# Designing a minibinder against chicken elongation factor 1-beta

A lone phenylalanine stands out among the tyrosines, histidines and charged side chains of this binding site. It belongs to the GST C-terminal domain of elongation factor 1-beta from Gallus gallus, the target of a 94-residue minibinder. Every structure and outcome described here is a computed prediction, not an experimental measurement.

Target sequence: GFGDLKSAAGLRVLNDFLADKSYIEGYVPSQADIAVFEAVGAPPPADLFHALRWYNHIKSYEKEKASLPGVKKALGKYGPADV

Starting binder: SEKEKIKKEYKELKEETIELIKKLDELLPEVKSEKDKRKVKRAIRKANAVLSFLIKDREFNKDNVKKLRKELRNSKMKFLVIKRRAEEIRKLNQ

Folding the sequences together gives this model.
Amino acid sequence: GFGDLKSAAGLRVLNDFLADKSYIEGYVPSQADIAVFEAVGAPPPADLFHALRWYNHIKSYEKEKASLPGVKKALGKYGPADV
Amino acid sequence: SEKEKIKKEYKELKEETIELIKKLDELLPEVKSEKDKRKVKRAIRKANAVLSFLIKDREFNKDNVKKLRKELRNSKMKFLVIKRRAEEIRKLNQ
Repeated sequence: GFGDLKSAAGLRVLNDFLADKSYIEGYVPSQADIAVFEAVGAPPPADLFHALRWYNHIKSYEKEKASLPGVKKALGKYGPADV
Repeated sequence: SEKEKIKKEYKELKEETIELIKKLDELLPEVKSEKDKRKVKRAIRKANAVLSFLIKDREFNKDNVKKLRKELRNSKMKFLVIKRRAEEIRKLNQ
């Protein structure tokens, strides 16, 4: 999980997770990205450069979001494992 | 080894692609022409597809490195042309 995606700490976890990924899950935009994007709710600060890159990219799918593949999960299921 | 050389090329391409996306994102709000905005948005989509491929691919194929370097070079040229045009327009509006 990412923790609170409205907080600086949660956004930092998201940013570190996305350092070597384009998407929350898999290799194409999906409902996972939409779920996390909606939880974030606003552009991350520019110093969280991977999160901002991802946010802007997912925002570009706004018109297509209903047609993206996958099924949304509980937010705690996304991101780093709890180990 | 030849495989390790290609893996290093993949790492370099990932880093370059991420940097290009950052620059394109920073450029987009400075672009006033709708035609150039569409070009920047298309370039961002293409660069994200390249990044996703580089993260996914485990064949570490020299032909893929060659193809993707060409694509990245073309995108960097488009970035520079659009950036220069946006700067010229900004100066004219001062």

The binder's first helix lies against target Phe49, Arg53 and Asn56. Its second helix runs from target His57, Ser60, Tyr61 and Glu64 to a target loop that includes Asp20 and Tyr27. Each step applies substitutions chosen by a script to the best design so far and is judged against that design.

Step 1. Problem: Binder Asn48, in the second helix, rests against target His57. What does N48K do? Solution: The variant is predicted to bind far worse, and it cannot be placed reliably on the target. A long, positive lysine may fit poorly where a compact, neutral amide sits.

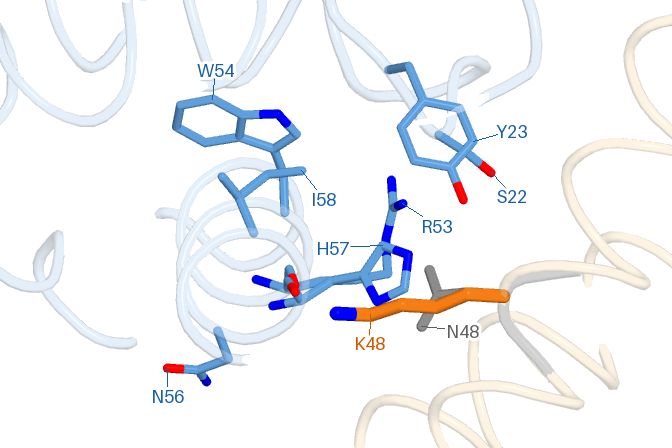
N48K is overlaid on the earlier pose near target Ser22, Arg53 and His57, with the old side chain gray, the new one orange and target residues blue. In every panel, a dashed line is a polar contact in that particular model; the discussion ignores those that don't recur across predictions.

Step 2. Problem: Binder Ile21, Asn48 and Lys56 touch target Arg53, His57 and Tyr27, respectively. How do I21M, N48F and K56R fare together? Solution: The modelled interaction gets much weaker. No dependable binding geometry emerges, and the loss cannot be assigned to any one substitution.

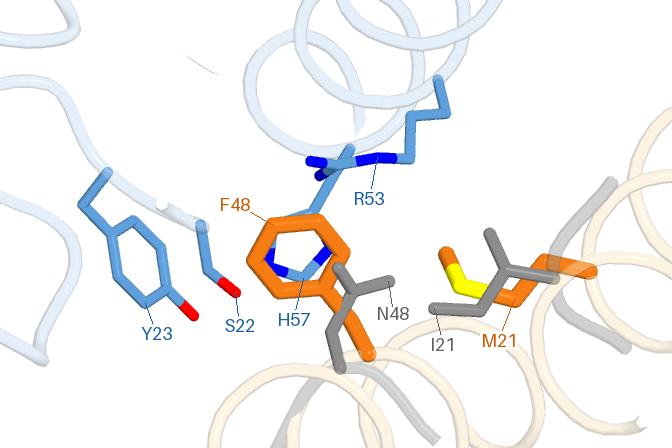
N48F and I21M are shown with target Ser22, Tyr23, Arg53 and His57.

Step 3. Problem: Binder Leu51, in the second helix, only grazes target Ser22 and Arg53. What follows from L51N? Solution: It is predicted to diminish binding sharply. Binder Asn51 and Asn48 gain hydrogen bonds to target Ser22, and binder Arg45 reaches target His57, while binder Asp25 loses target Asn56. The new bonds may not repay the cost of taking polar groups out of water, and asparagine also supports a helix less well than leucine.

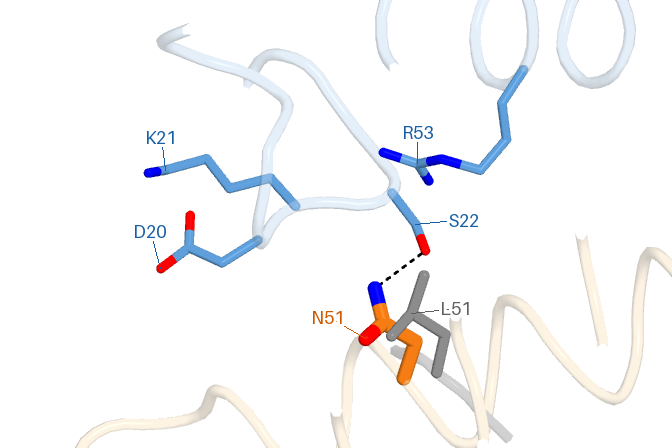
L51N is shown with target Asp20, Lys21, Ser22 and Arg53.

Step 4. Problem: Binder Asp25, in the first helix, lies against target Asn56. What happens when D25E lengthens it by one carbon? Solution: The substitution is predicted to destabilize the complex greatly. Glu25 meets target Arg53 instead of Asn56, without forming a salt bridge. Since the charge is unchanged, length is the likely difficulty.

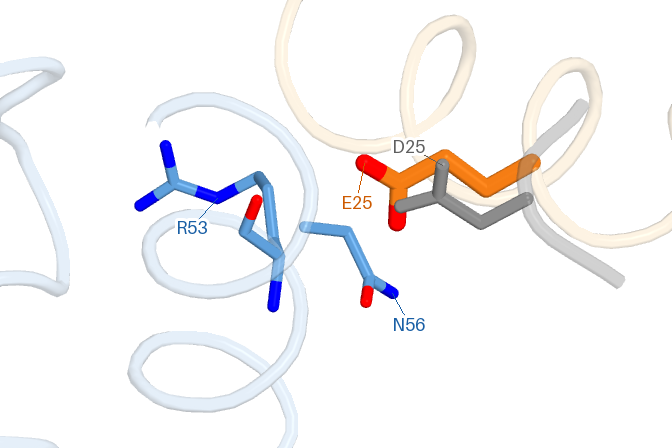
D25E appears beside target Arg53 and Asn56.

Step 5. Problem: L51M puts a flexible, nonpolar methionine where binder Leu51 skims target Ser22 and Arg53. How does the complex respond? Solution: Predicted binding is far worse. Met51 settles against target Lys21, Ser22 and Arg53, but binder Asp25 leaves target Asn56 and binder Arg45 loses a hydrogen bond to target Ser60. The longer side chain may nudge the binder away from contacts elsewhere.

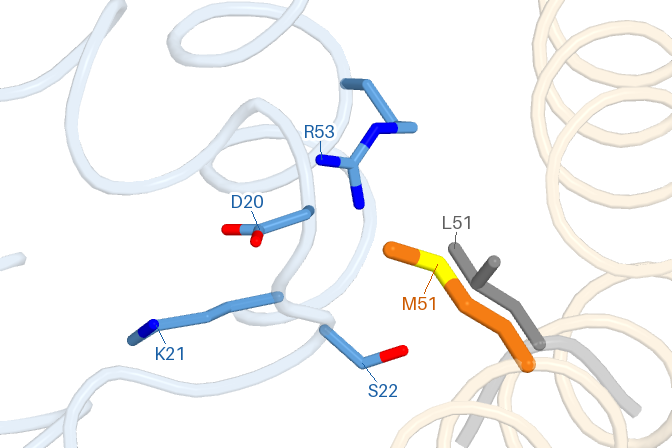
L51M is drawn with target Asp20, Lys21, Ser22 and Arg53.

Step 6. Problem: In the binder's first helix, Ile18 and Lys22 touch target Phe49, and Asp25 touches target Asn56. What comes of I18W, K22M and D25H? Solution: Together they are predicted to diminish binding severely, leaving the binder's position uncertain. Two new rings might crowd this helix face, though neither is tested alone.

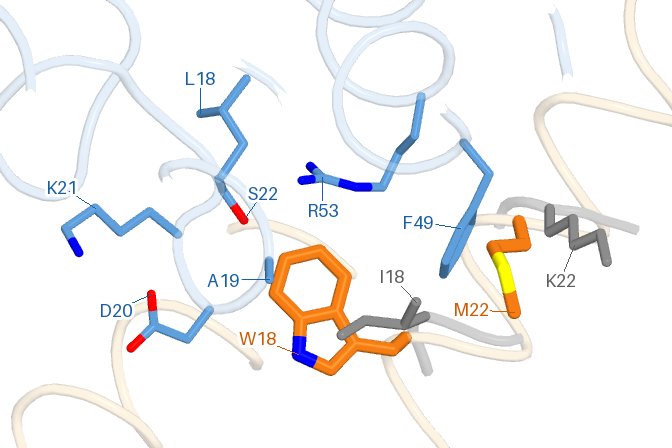
I18W and K22M are shown near target Ala19, Asp20, Phe49 and Arg53.

Step 7. Problem: Binder Lys56, in a loop after the second helix, leans on target Tyr27. What does reversing its charge with K56E do? Solution: The modelled interaction becomes far weaker, with no trustworthy arrangement of the partners. Lysine's long chain and positive tip plausibly suit an aromatic ring better than a carboxylate does.

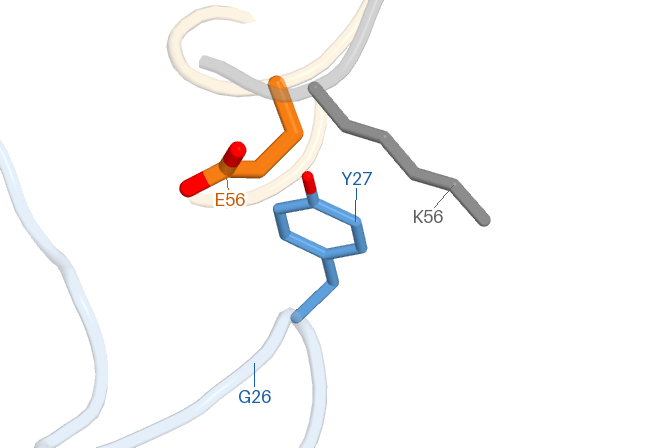
K56E appears beside target Gly26 and Tyr27.

Step 8. Problem: Binder Ser52, in the second helix, hydrogen-bonds to the backbone of target Tyr27. What is the effect of S52P? Solution: This design is predicted to bind much worse. Pro52 touches target Ser22 and Tyr23, but the bond to Tyr27 disappears, as does one between binder Arg45 and target Ser60. Proline cannot donate a hydrogen bond and probably strains the helix too.

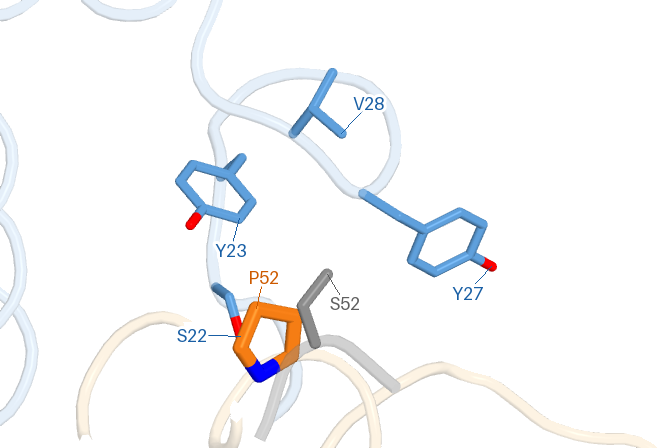
S52P is shown with target Ser22, Tyr23, Tyr27 and Val28.

Step 9. Problem: Binder Arg45 hydrogen-bonds to target Ser60, lies against Tyr61 and forms a salt bridge with Glu64. Binder Asn48 and Ser52 meet target His57 and Tyr27. What if R45T, N48E and S52F replace all three? Solution: The set is predicted to destabilize the complex severely, and no reliable pose remains. Threonine lacks arginine's reach and charge, and phenylalanine lacks serine's hydroxyl, so several losses may add up.

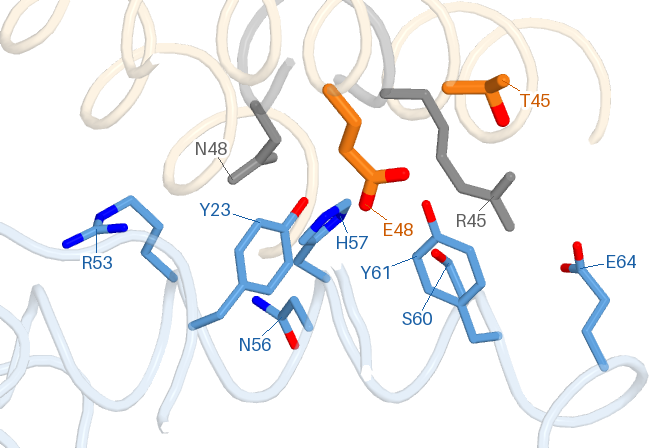
N48E and R45T are overlaid on the earlier pose near target His57, Ser60, Tyr61 and Glu64.

Step 10. Problem: Binder Ile21 touches target Arg53, binder Asp25 touches target Asn56, and binder Ile55 touches target Asp20, Lys21 and Tyr27. How do the chemically conservative I21V, D25E and I55L fare? Solution: They are predicted to diminish binding greatly, and the docking becomes uncertain. D25E does badly alone in step 4 and could be enough to explain this.

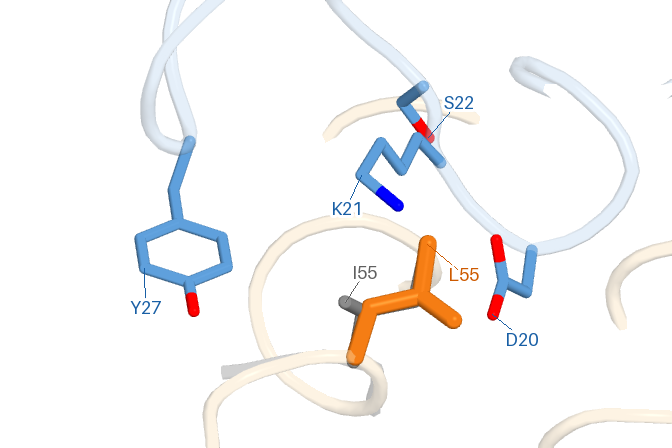
I55L is drawn with target Asp20, Lys21, Ser22 and Tyr27.

Step 11. Problem: Binder Ile18, Ile21 and Lys56 contact target Phe49, Arg53 and Tyr27, respectively. What do I18F, I21N and K56H bring? Solution: A much weaker modelled interaction results. Without a credible pose, there are no contacts to say which substitution matters.

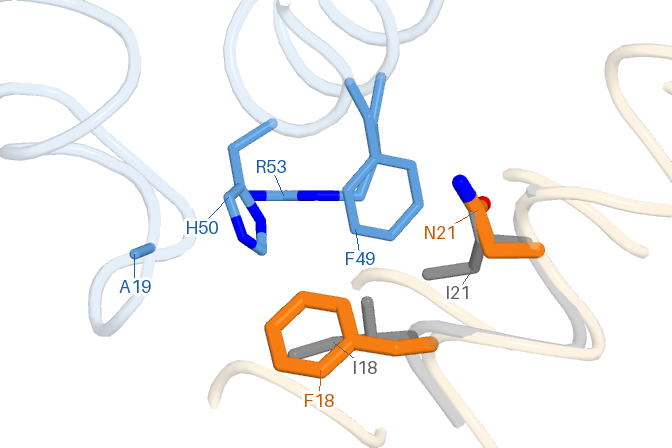
I18F and I21N appear with target Ala19, Phe49, His50 and Arg53.

Step 12. Problem: Binder Lys22 sits on target Phe49, binder Arg45 engages target Ser60, Tyr61 and Glu64, and binder Ile55 meets the target loop. What happens with K22Q, R45Y and I55Q? Solution: The variant is predicted to bind far worse and finds no convincing placement. Losing the arginine's salt bridge is one possible cause.

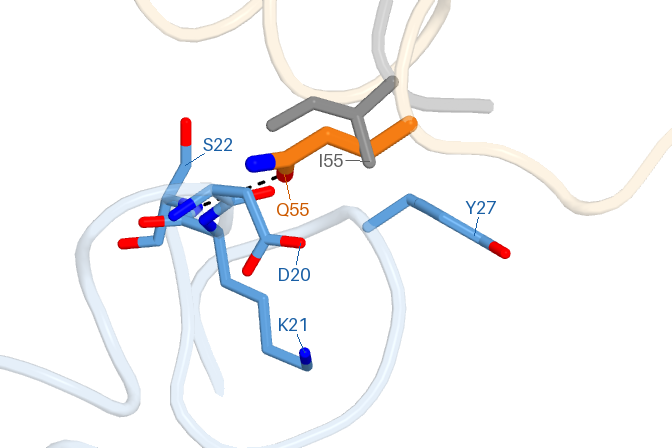
I55Q is shown with target Asp20, Lys21, Ser22 and Tyr27.

Step 13. Problem: Binder Arg45, Asn48 and Ser52 span the target from Glu64 past His57 to Tyr27. How does this stretch take R45H, N48H and S52D? Solution: The trio is predicted to destabilize the complex greatly, leaving its geometry unresolved. All three replacements are polar, which suggests that polarity alone is not enough without suitable length and hydrogen-bond donors.

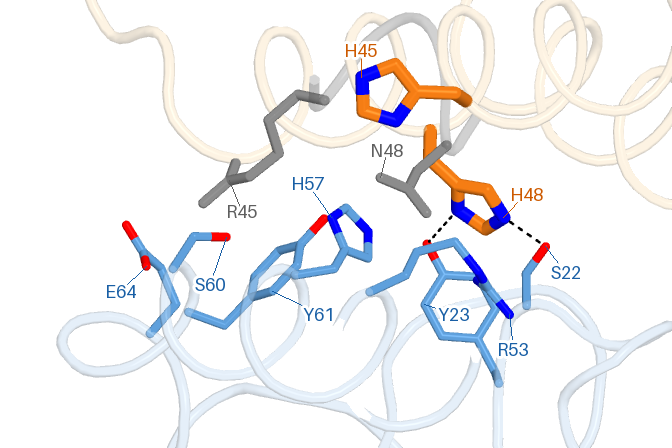
N48H and R45H are drawn near target Ser22, His57, Ser60, Tyr61 and Glu64.

Step 14. Problem: Binder Lys22 touches target Phe49, binder Asp25 touches target Asn56, and binder Ile55 touches target Asp20, Lys21 and Tyr27. What comes of K22I, D25S and I55N? Solution: The combination is predicted to bind far better and becomes the best design so far. Ile22 keeps the Phe49 contact, Ser25 hydrogen-bonds to Asn56 while resting on target Arg53, and Asn55 hydrogen-bonds to the Asp20 backbone. Binder Leu28 and Ile44 now reach target Asn56 and His57, respectively, and the backbone of binder Asn48 bonds to target Ser22. Isoleucine plausibly suits the nonpolar ring, and a small serine may let the helices approach more closely, but no single substitution can take the credit.

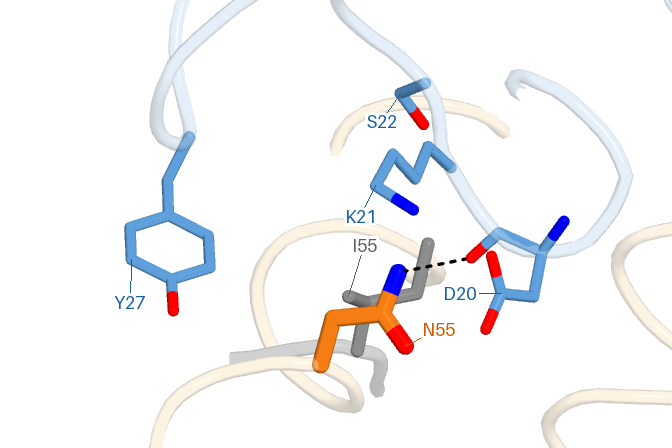
I55N is shown with target Asp20, Lys21, Ser22 and Tyr27.

Step 15. Problem: Binder Ile21 and Ser25 both touch target Arg53, with Ser25 also bonding to target Asn56, while binder Ser52 touches and bonds to target Tyr27. What do I21W, S25T and S52F do? Solution: The modelled interaction gets far weaker, and the binder has no well-defined position. Each substitution adds bulk, so crowding is a reasonable guess.

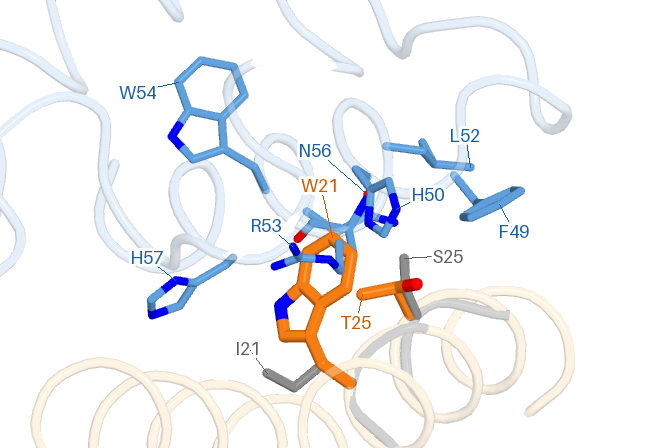
S25T and I21W are overlaid on the earlier pose near target Phe49, Arg53, Asn56 and His57.

Step 16. Problem: Binder Lys41, in the second helix, makes only glancing contact with target Ser60. What is the effect of K41L? Solution: It is predicted to boost binding and is carried forward. Leu41 sits against Ser60, and binder Leu51 gains contact with target Lys21. Leucine favors helices and may fill this edge of the interface without burying a charge.

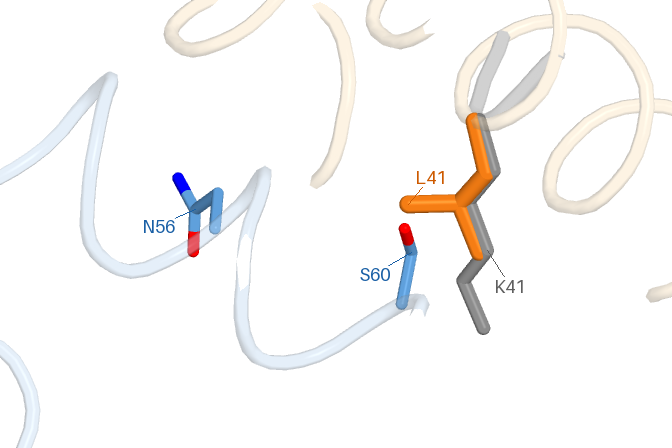
K41L appears beside target Asn56 and Ser60.

Step 17. Problem: Binder Leu28 rests on target Asn56, binder Arg45 engages target Ser60, Tyr61 and Glu64, and binder Ala49 just brushes target Tyr23. How do L28M, R45H and A49K fare? Solution: They are predicted to diminish binding sharply, with no reliable docked structure. Histidine probably cannot reproduce the arginine's contacts, though the other substitutions may contribute.

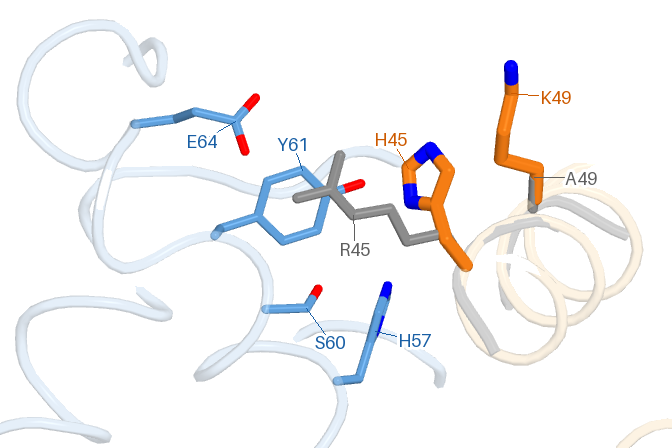
R45H and A49K are overlaid on the earlier pose near target His57, Ser60, Tyr61 and Glu64.

The best design overall comes from step 16 and carries K22I, D25S, K41L and I55N. It is predicted to bind far better than the starting binder, and its interface is modelled with confidence.

Final binder: SEKEKIKKEYKELKEETIELIIKLSELLPEVKSEKDKRKVLRAIRKANAVLSFLNKDREFNKDNVKKLRKELRNSKMKFLVIKRRAEEIRKLNQ

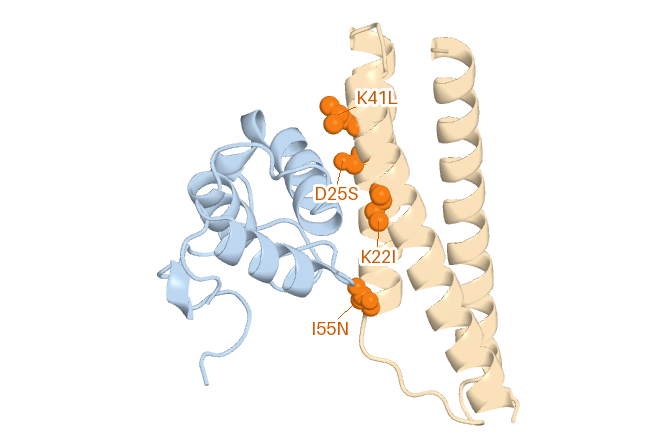
The whole final complex shows the target in pale blue and the binder in pale orange, with side chains that differ from the start as orange spheres.

Along the binder's first helix, the predictions favor moderately sized nonpolar side chains around one small polar residue. Ile18, Ile21, Ile22 and Leu28 meet target Asp20, Arg53, Phe49 and Asn56, respectively, while binder Ser25 hydrogen-bonds to Asn56. On the second helix, Leu41, Ile44 and Leu51 provide similar packing against target Ser60, His57 and Lys21.

Elsewhere, the predictions favor polar groups of particular lengths. A long, positive Arg45 reaches target Ser60, Tyr61 and Glu64, although it is only ever replaced alongside other residues. A compact Asn48 bonds to target Ser22 and His57. Binder Ser52 and Asn55 bond to the target loop's backbone at Tyr27 and Asp20, and binder Lys56 lies against target Tyr27.

The clearest things to avoid, because each is predicted to weaken binding greatly on its own, are glutamate at binder position 25 or 56, lysine at 48, asparagine or methionine at 51, and proline at 52. Every combination that introduces an aromatic ring also fares poorly, though the blame there is uncertain. As position 51 shows, a new local contact does not guarantee stronger predicted binding when contacts elsewhere slip away.